A phenylalanine lies among the acidic and nonpolar side chains of the binding site on this target, an Immunity protein 30 domain-containing protein from Bhargavaea (the sequence may cover just one domain). The binder is a 70-residue miniprotein. All structures and binding effects described here are computed predictions, and none is a measurement.

Target sequence: MSPARSKLIDYEKLPDIISTAELNKLFKEVLELYQQKVYKSHEFLEILFELASRQALTYEILAPEIKSEIDKELCELWNTETYDEVDANLSIVLMLGLENCFEKIKKSLDEDQMSPEIRLEIEQAIKEAGDNISDPYWGMKE

Starting binder: PEKAIKRQKVYLRVSLDVIGYRYGRKIRRVRREKGNSEEGQEEIEELLEKAIEQKEKAIERFEEAMAALQ

Here is the predicted structure of the unmutated complex.
């Protein structure tokens, strides 16, 4: 049994309400393991999706240094070939407010060839974010 | 008291959005894997029912929190 499969199952079972301190530790741990090649790209994305959804429930923006590292890794990971990876990456970008990856994603509409389904997902994410990618809670402050 | 009410409303909105992200991804995956098959349609219906159940639980928690503030 690979460590990545076991880690993915564990992250799905995390409580929805987790302290920001514990989430910071989990994000740092996952980043380190990915950089050490423990996770494949799709495994990393699935784990990040689980952590990002719990970060969203804190109603706090992720610590800047951690957010910056995730943004960089997702920029490097971004591709327009695998629908499930596109879907996960877009969701994480929107939930965490990853500005640099979002700019790369927008440019890929003009620079990459992609399936119609992937193009629609990207276009929908752009419409959803509007001008407020940097603040994922923007529409909730009114 | 007004600050606590605003906090609860925001928490409800975030909870509903997170449920949407989770179940939206699951449904999109089923559509890609099983298309318009009977099996795919049944699985999507089950996922929609679970999403509704989770949203209803979030609303119930919100209503309980609001009642406690009154």

That phenylalanine, F49, meets Y21, R22 and R25 on the binder's first helix, where every mutation below lies. Earlier in that helix, V10 and V14 face a patch formed by the target's A56, L57, Y59, Y137 and M140. Further along, R25, R28 and R29 reach the target's acidic E46, D84 and D87. Each design is compared with the parent sequence, the best so far, which changes only where stated.

What does Y11F/R22F do to the starting binder?

Result: The modelled interaction gets much weaker, and no reliable pose emerges. In the parent, Y11 rests against the target's I17, while R22 forms a salt bridge with target D16, hydrogen-bonds to S53 and lies against F49. Phenylalanine can make neither polar bond, but the two mutations cannot be judged separately.

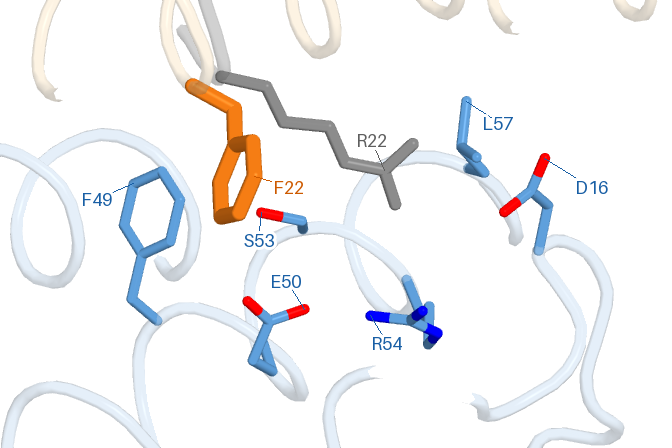
R22F beside target D16, F49, S53 and R54, with the old side chain gray, the new one orange and target residues blue. Throughout, dashed lines are the polar contacts of just the one model drawn; a bond that most other predictions lack is treated as absent in the text.

How does R13D/R25H compare with the parent?

Result: The modelled interaction weakens. D13 gives up the arginine's contact with target M140 and its hydrogen bond to the G139 backbone. H25 still touches target F49 and A88, but hydrogen bonds to E46 and D87 replace the salt bridge to E46. Both mutations remove positive charge, which may be costly on this acidic surface.

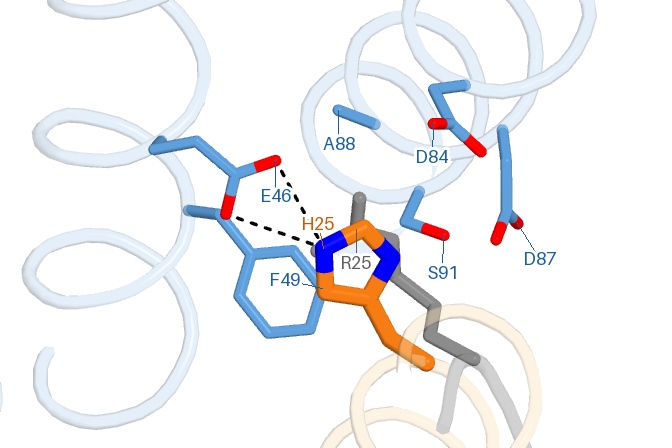
R25H among target E46, F49, D84, D87 and A88.

What follows from Y11D/R22T?

Result: A weaker modelled interaction. D11 has no consistent partner, and T22 only touches target S53, leaving D16 without its salt bridge. The binder shifts, and its V10, V14 and Y21 lose contact with target Y59, L57 and S91, respectively. Either mutation could be responsible.

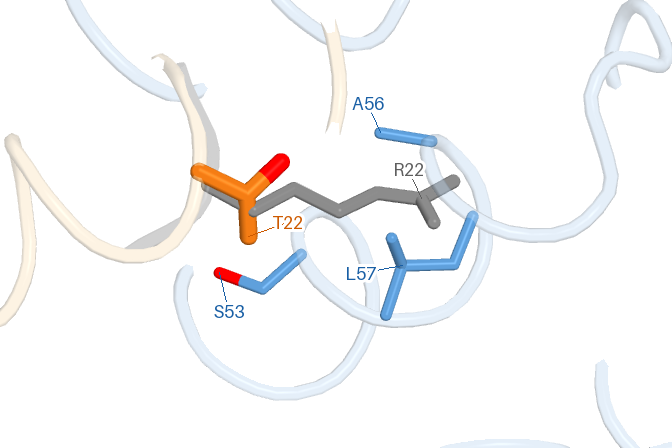
R22T near target S53, A56 and L57, with the old binder laid onto the new pose.

What is the effect of V18A?

Result: This design has a weaker modelled interaction. Alanine still touches target L57, as valine does, but with two fewer methyl groups it probably fills the space less well. Contacts also rearrange earlier in the helix, where binder R13 loses its hydrogen bond to target G139.

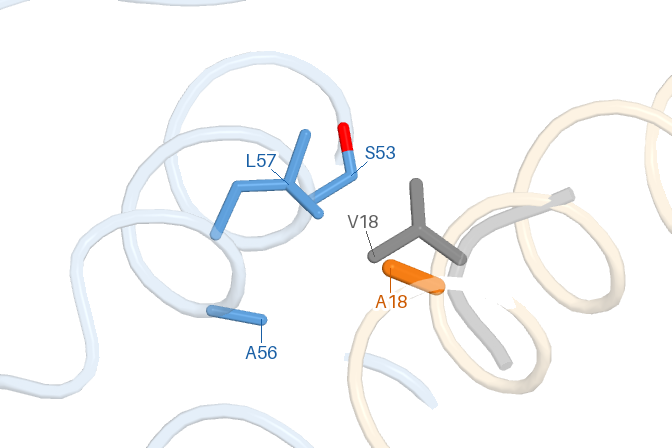
V18A beside target S53, A56 and L57.

What happens with R22S?

Result: The modelled interaction stays about the same. Serine keeps contact with target F49 but loses the bonds to D16 and S53. It also removes a positive charge from beside the target's R54, and the binder shifts so that V10 meets target Y137 and G139. These changes may offset the losses; in any case, the D16 salt bridge appears dispensable.

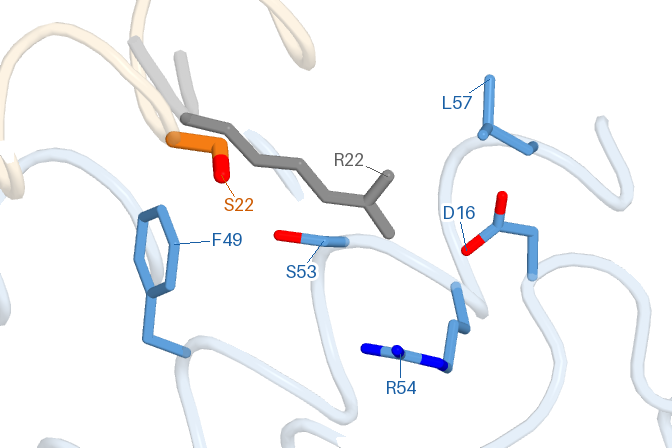
R22S with target D16, F49, S53, R54 and L57.

How does R13F/R28M fare?

Result: The modelled interaction becomes far weaker, with no dependable placement of the binder. Phenylalanine cannot donate R13's hydrogen bond to the target's G139 backbone, and methionine cannot form R28's salt bridge with target D87. This design alone does not show which loss matters.

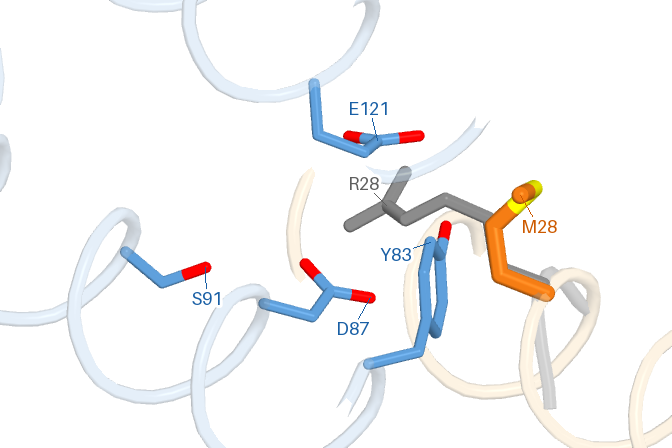
R28M near target Y83, D87 and E121, with the variant laid onto the earlier design's pose.

What does R13F/Y21H change?

Result: It weakens the modelled interaction. F13 keeps contact with target M140 but not the backbone hydrogen bond. H21 touches target F49 and hydrogen-bonds to S91, yet misses L94, M95 and E128, all of which tyrosine reaches. Histidine may be too short for this site, although F13 could share the cost.

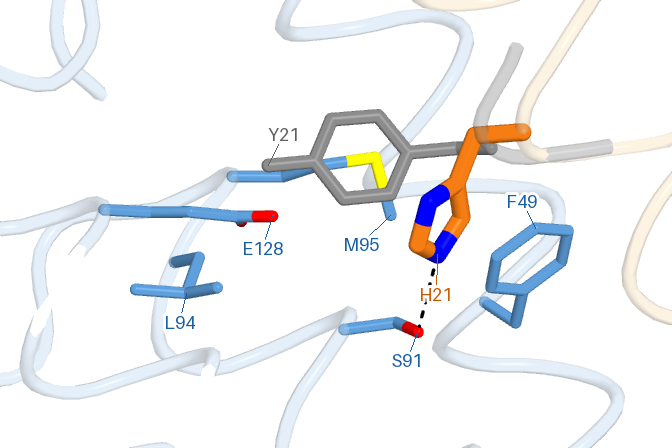
Y21H among target F49, S91, L94, M95 and E128.

What comes of Y11L/R32K?

Result: A far weaker modelled interaction, without a trustworthy pose. The parent's Y11 touches target I17, and its R32 touches target Y83. Leucine remains hydrophobic and lysine remains positive, so those contacts do not explain so large a drop.

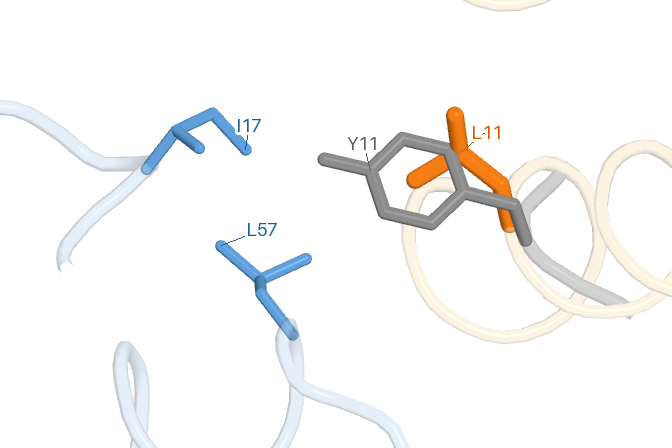
Y11L near target I17 and L57, with the variant laid onto the earlier design's pose.

What does R28M do by itself?

Result: The modelled interaction is much weaker, and the binder finds no convincing pose. Methionine is long and flexible like arginine but uncharged, which suggests that the salt bridge to target D87 is important. This mutation alone is enough to account for the outcome of R13F/R28M.

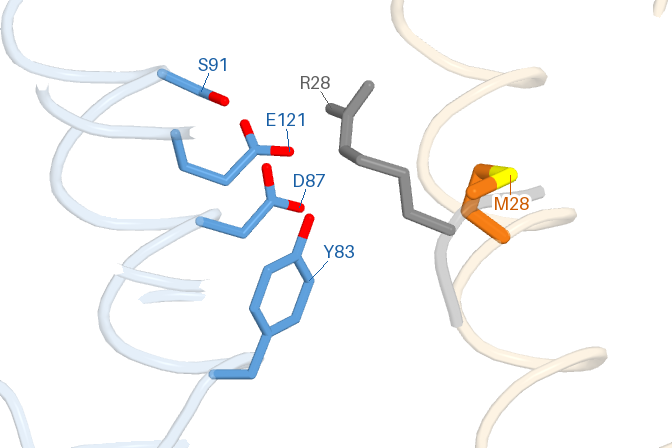
R28M with target Y83, D87, S91 and E121.

How does the binder respond to D17G/R22Q?

Result: Its modelled interaction weakens sharply, and its placement becomes uncertain. Binder D17 only grazes target M140, but glycine tends to destabilize a helix. Glutamine removes the salt bridge to target D16, though R22S loses that too without harm. The glycine is therefore a plausible cause, but it is not tested alone.

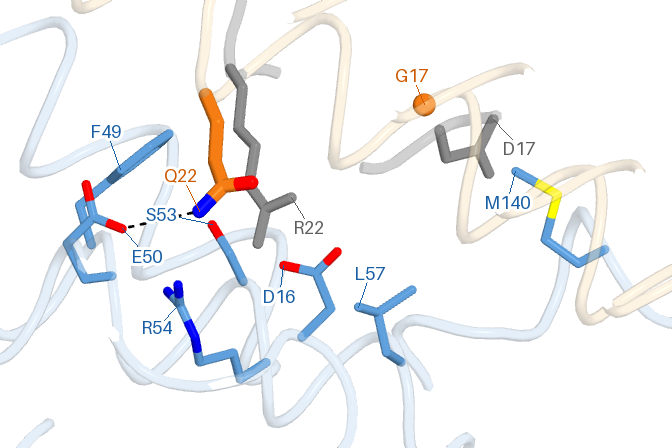
D17G/R22Q with target D16, F49, S53, R54 and M140.

What is the outcome of R29L/R32K?

Result: The modelled interaction gets weaker, with no well-defined pose. Leucine cannot make R29's salt bridges to target E46 and D84, while lysine keeps the charge at position 32, beside target Y83. Placing a nonpolar side chain against two acids is the likelier problem.

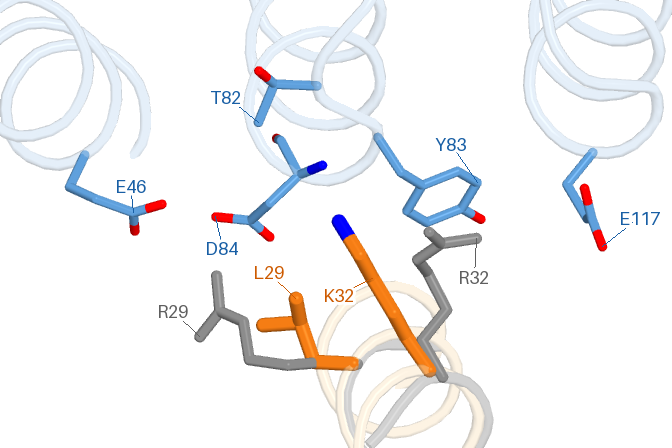
R29L/R32K near target E46, Y83 and D84, with the variant laid onto the earlier design's pose.

What difference does R13Y make?

Result: Essentially none to the modelled interaction. Tyrosine merely brushes target M140 and drops the hydrogen bond to the G139 backbone. In this parent, then, neither that bond nor the positive charge at position 13 seems necessary.

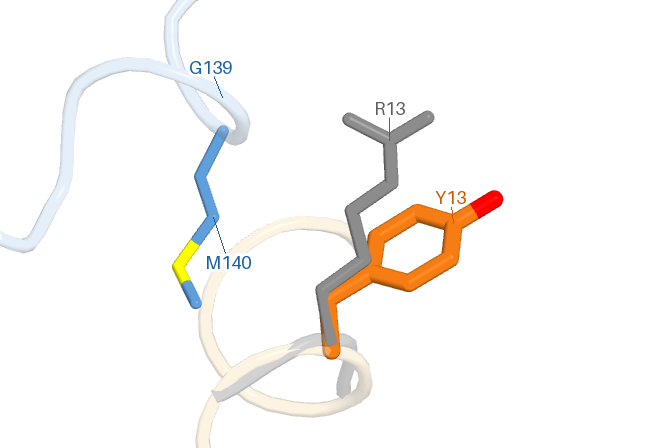
R13Y beside target G139 and M140.

What does R32K do by itself?

Result: The modelled interaction gets much stronger, and this design becomes the parent sequence. Lysine leaves target Y83 and only skims D84, so its own contacts do not explain the gain. Far along the helix, binder K6 gains a salt bridge to target E142, and V10 moves from target Y59 to Y137 and G139. Binder Y11 loses target I17, and R13 loses its bond to G139. The helix may simply sit better, although R22S moves V10 similarly without benefit.

This outcome also points to Y11L and R29L as the likely liabilities in the earlier pairs containing R32K.

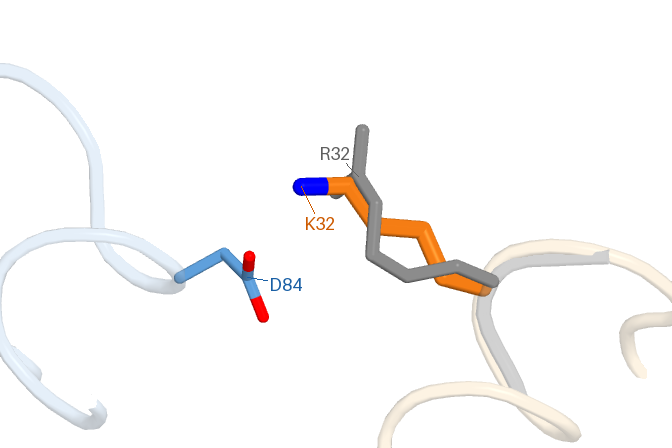
R32K near target D84, with the old binder laid onto the new pose.

With K32 in place, what does Y11K/S15D do?

Result: It strengthens the modelled interaction, and both mutations join the parent sequence. In the K32 parent, Y11 touches target Y59 and M140 and makes a backbone hydrogen bond to Y59; K11 keeps just the packing against Y59. D15 preserves serine's hydrogen bond to that same tyrosine, and binder K32 now touches target Y83. A carboxylate may be the better acceptor, and K11 and D15, a helical turn apart, could steady the helix by pairing. Neither mutation can be credited alone.

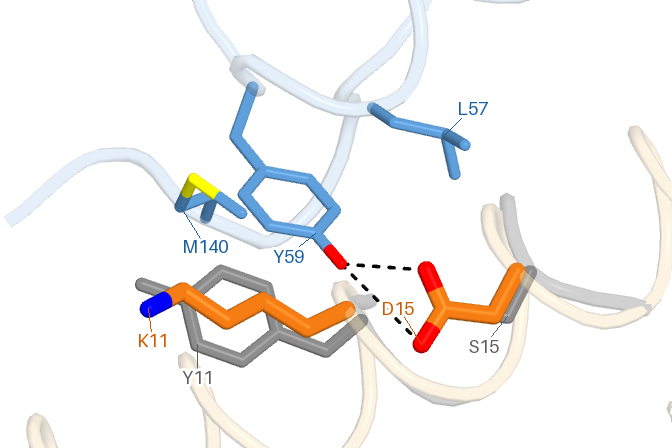
Y11K/S15D with target L57, Y59 and M140.

How does R7Q/R25L compare with this parent?

Result: The modelled interaction is far weaker. The parent's R25 forms salt bridges with target E46, D84 and D87, hydrogen-bonds to the D84 backbone, and lies against F49 and A88. Leucine merely touches D84. Q7 also loses the arginine's contact with target M140, and the binder shifts. Losing R25's network is probably the greater cost, though that is not isolated.

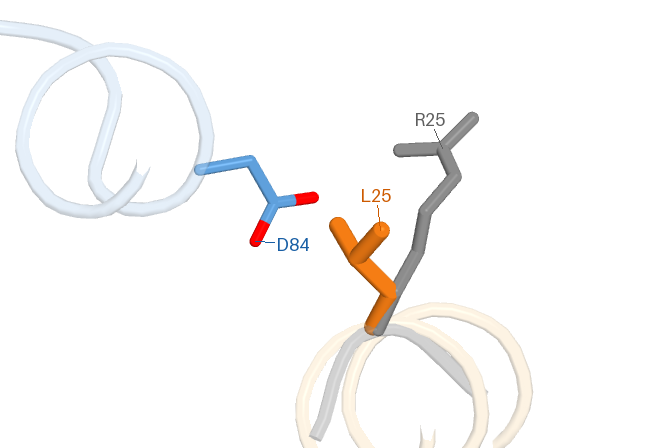
R25L beside target D84, with the old binder laid onto the new pose.

What happens with R13Q/R25A?

Result: The modelled interaction weakens greatly, and the binder adopts a different pose. A25 has no lasting contact with the target. In this parent, R13 hydrogen-bonds to the backbone of target P136 and W138, whereas Q13 ends up against L57. Every design that replaces R25 fares worse, suggesting that it anchors the helix, but each also carries a second mutation.

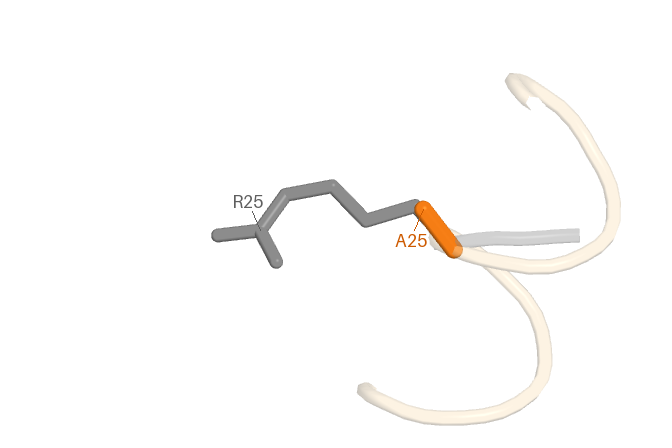
R25A, with the old binder laid onto the new pose and no target residue close enough to be drawn.

What is the effect of R22D?

Result: A much weaker modelled interaction, with no credible pose. Aspartate puts a negative charge where arginine pairs with the target's D16. Since neutral serine is tolerated in the starting binder, repulsion is a likelier cause than loss of the salt bridge alone, and the nearby target R54 evidently does not compensate.

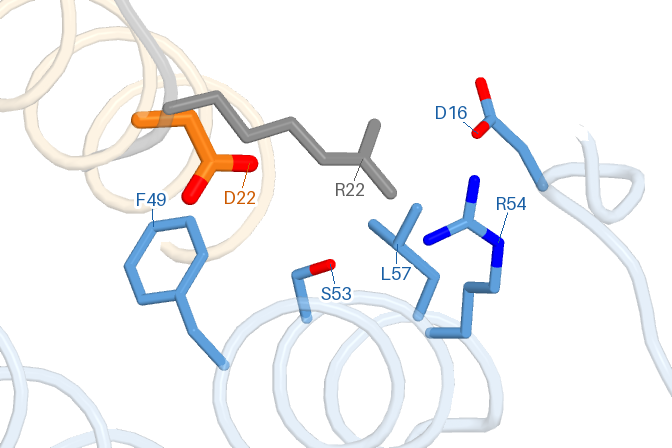
R22D near target D16, F49, S53 and R54, with the variant laid onto the earlier design's pose.

What comes of Y21R/R28K?

Result: The modelled interaction gets stronger, and both mutations are kept. R21 retains tyrosine's contacts with target F49, L94 and M95, adds a hydrogen bond to S91, and replaces the hydrogen bond to E128 with a salt bridge. Its long side chain seems suited to a nonpolar stretch that ends in an acid. K28 keeps the salt bridge to target D87 and gains a hydrogen bond to Y83, but loses E121. Binder R29 also loses its salt bridge to target D84. The gain belongs to the pair, as neither mutation is tested alone.

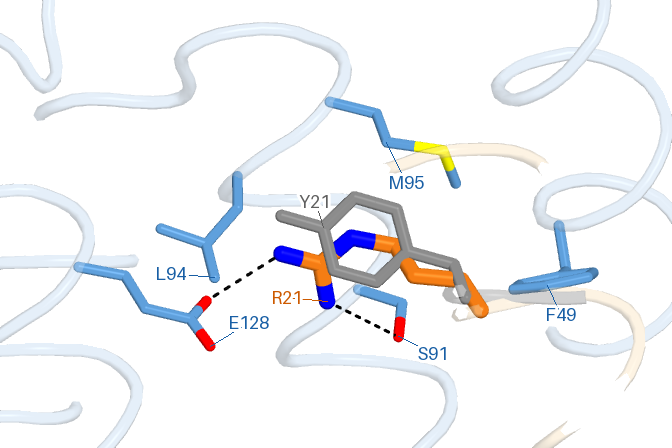
Y21R among target F49, S91, L94, M95 and E128.

The best design overall carries Y11K/S15D/Y21R/R28K/R32K. Its modelled interaction is far stronger than the starting binder's, and its interface is predicted with confidence.

Final binder: PEKAIKRQKVKLRVDLDVIGRRYGRKIKRVRKEKGNSEEGQEEIEELLEKAIEQKEKAIERFEEAMAALQ

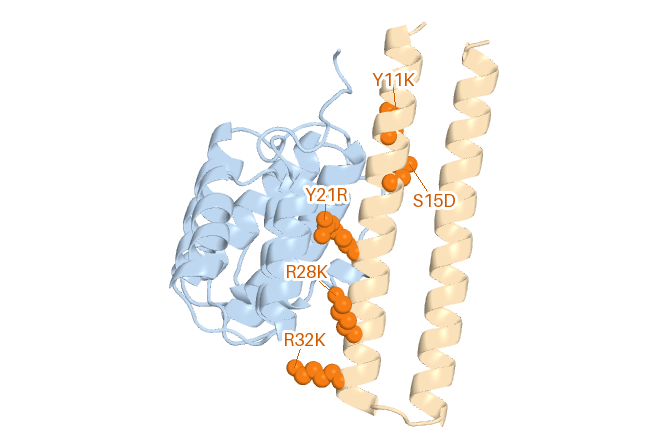
The final complex, with the target pale blue, the binder pale orange and the side chains that differ from the start as orange spheres.

For this target, the predictions favor a helix that brings positive charge to the acidic residues: arginine at binder position 25 for target E46, D84 and D87, lysine or arginine at 28 for D87, and arginine at 29 for E46. Lysine is preferred to arginine at 32, for reasons the contacts leave unclear. Position 21 suits a long side chain that can pass target F49, L94 and M95 and bond to E128.

Earlier in the helix, the models keep binder V10 and V14 against the patch around target Y137 and prefer valine to alanine at 18, against L57. They also favor the K11/D15 pair beside target Y59. Positions 13 and 22 each tolerate a neutral replacement in the starting binder, tyrosine and serine respectively. The predictions argue against an acid at 22 and an uncharged side chain at 28 and, less directly, against removing the charge at 25 or 29 or placing glycine at 17.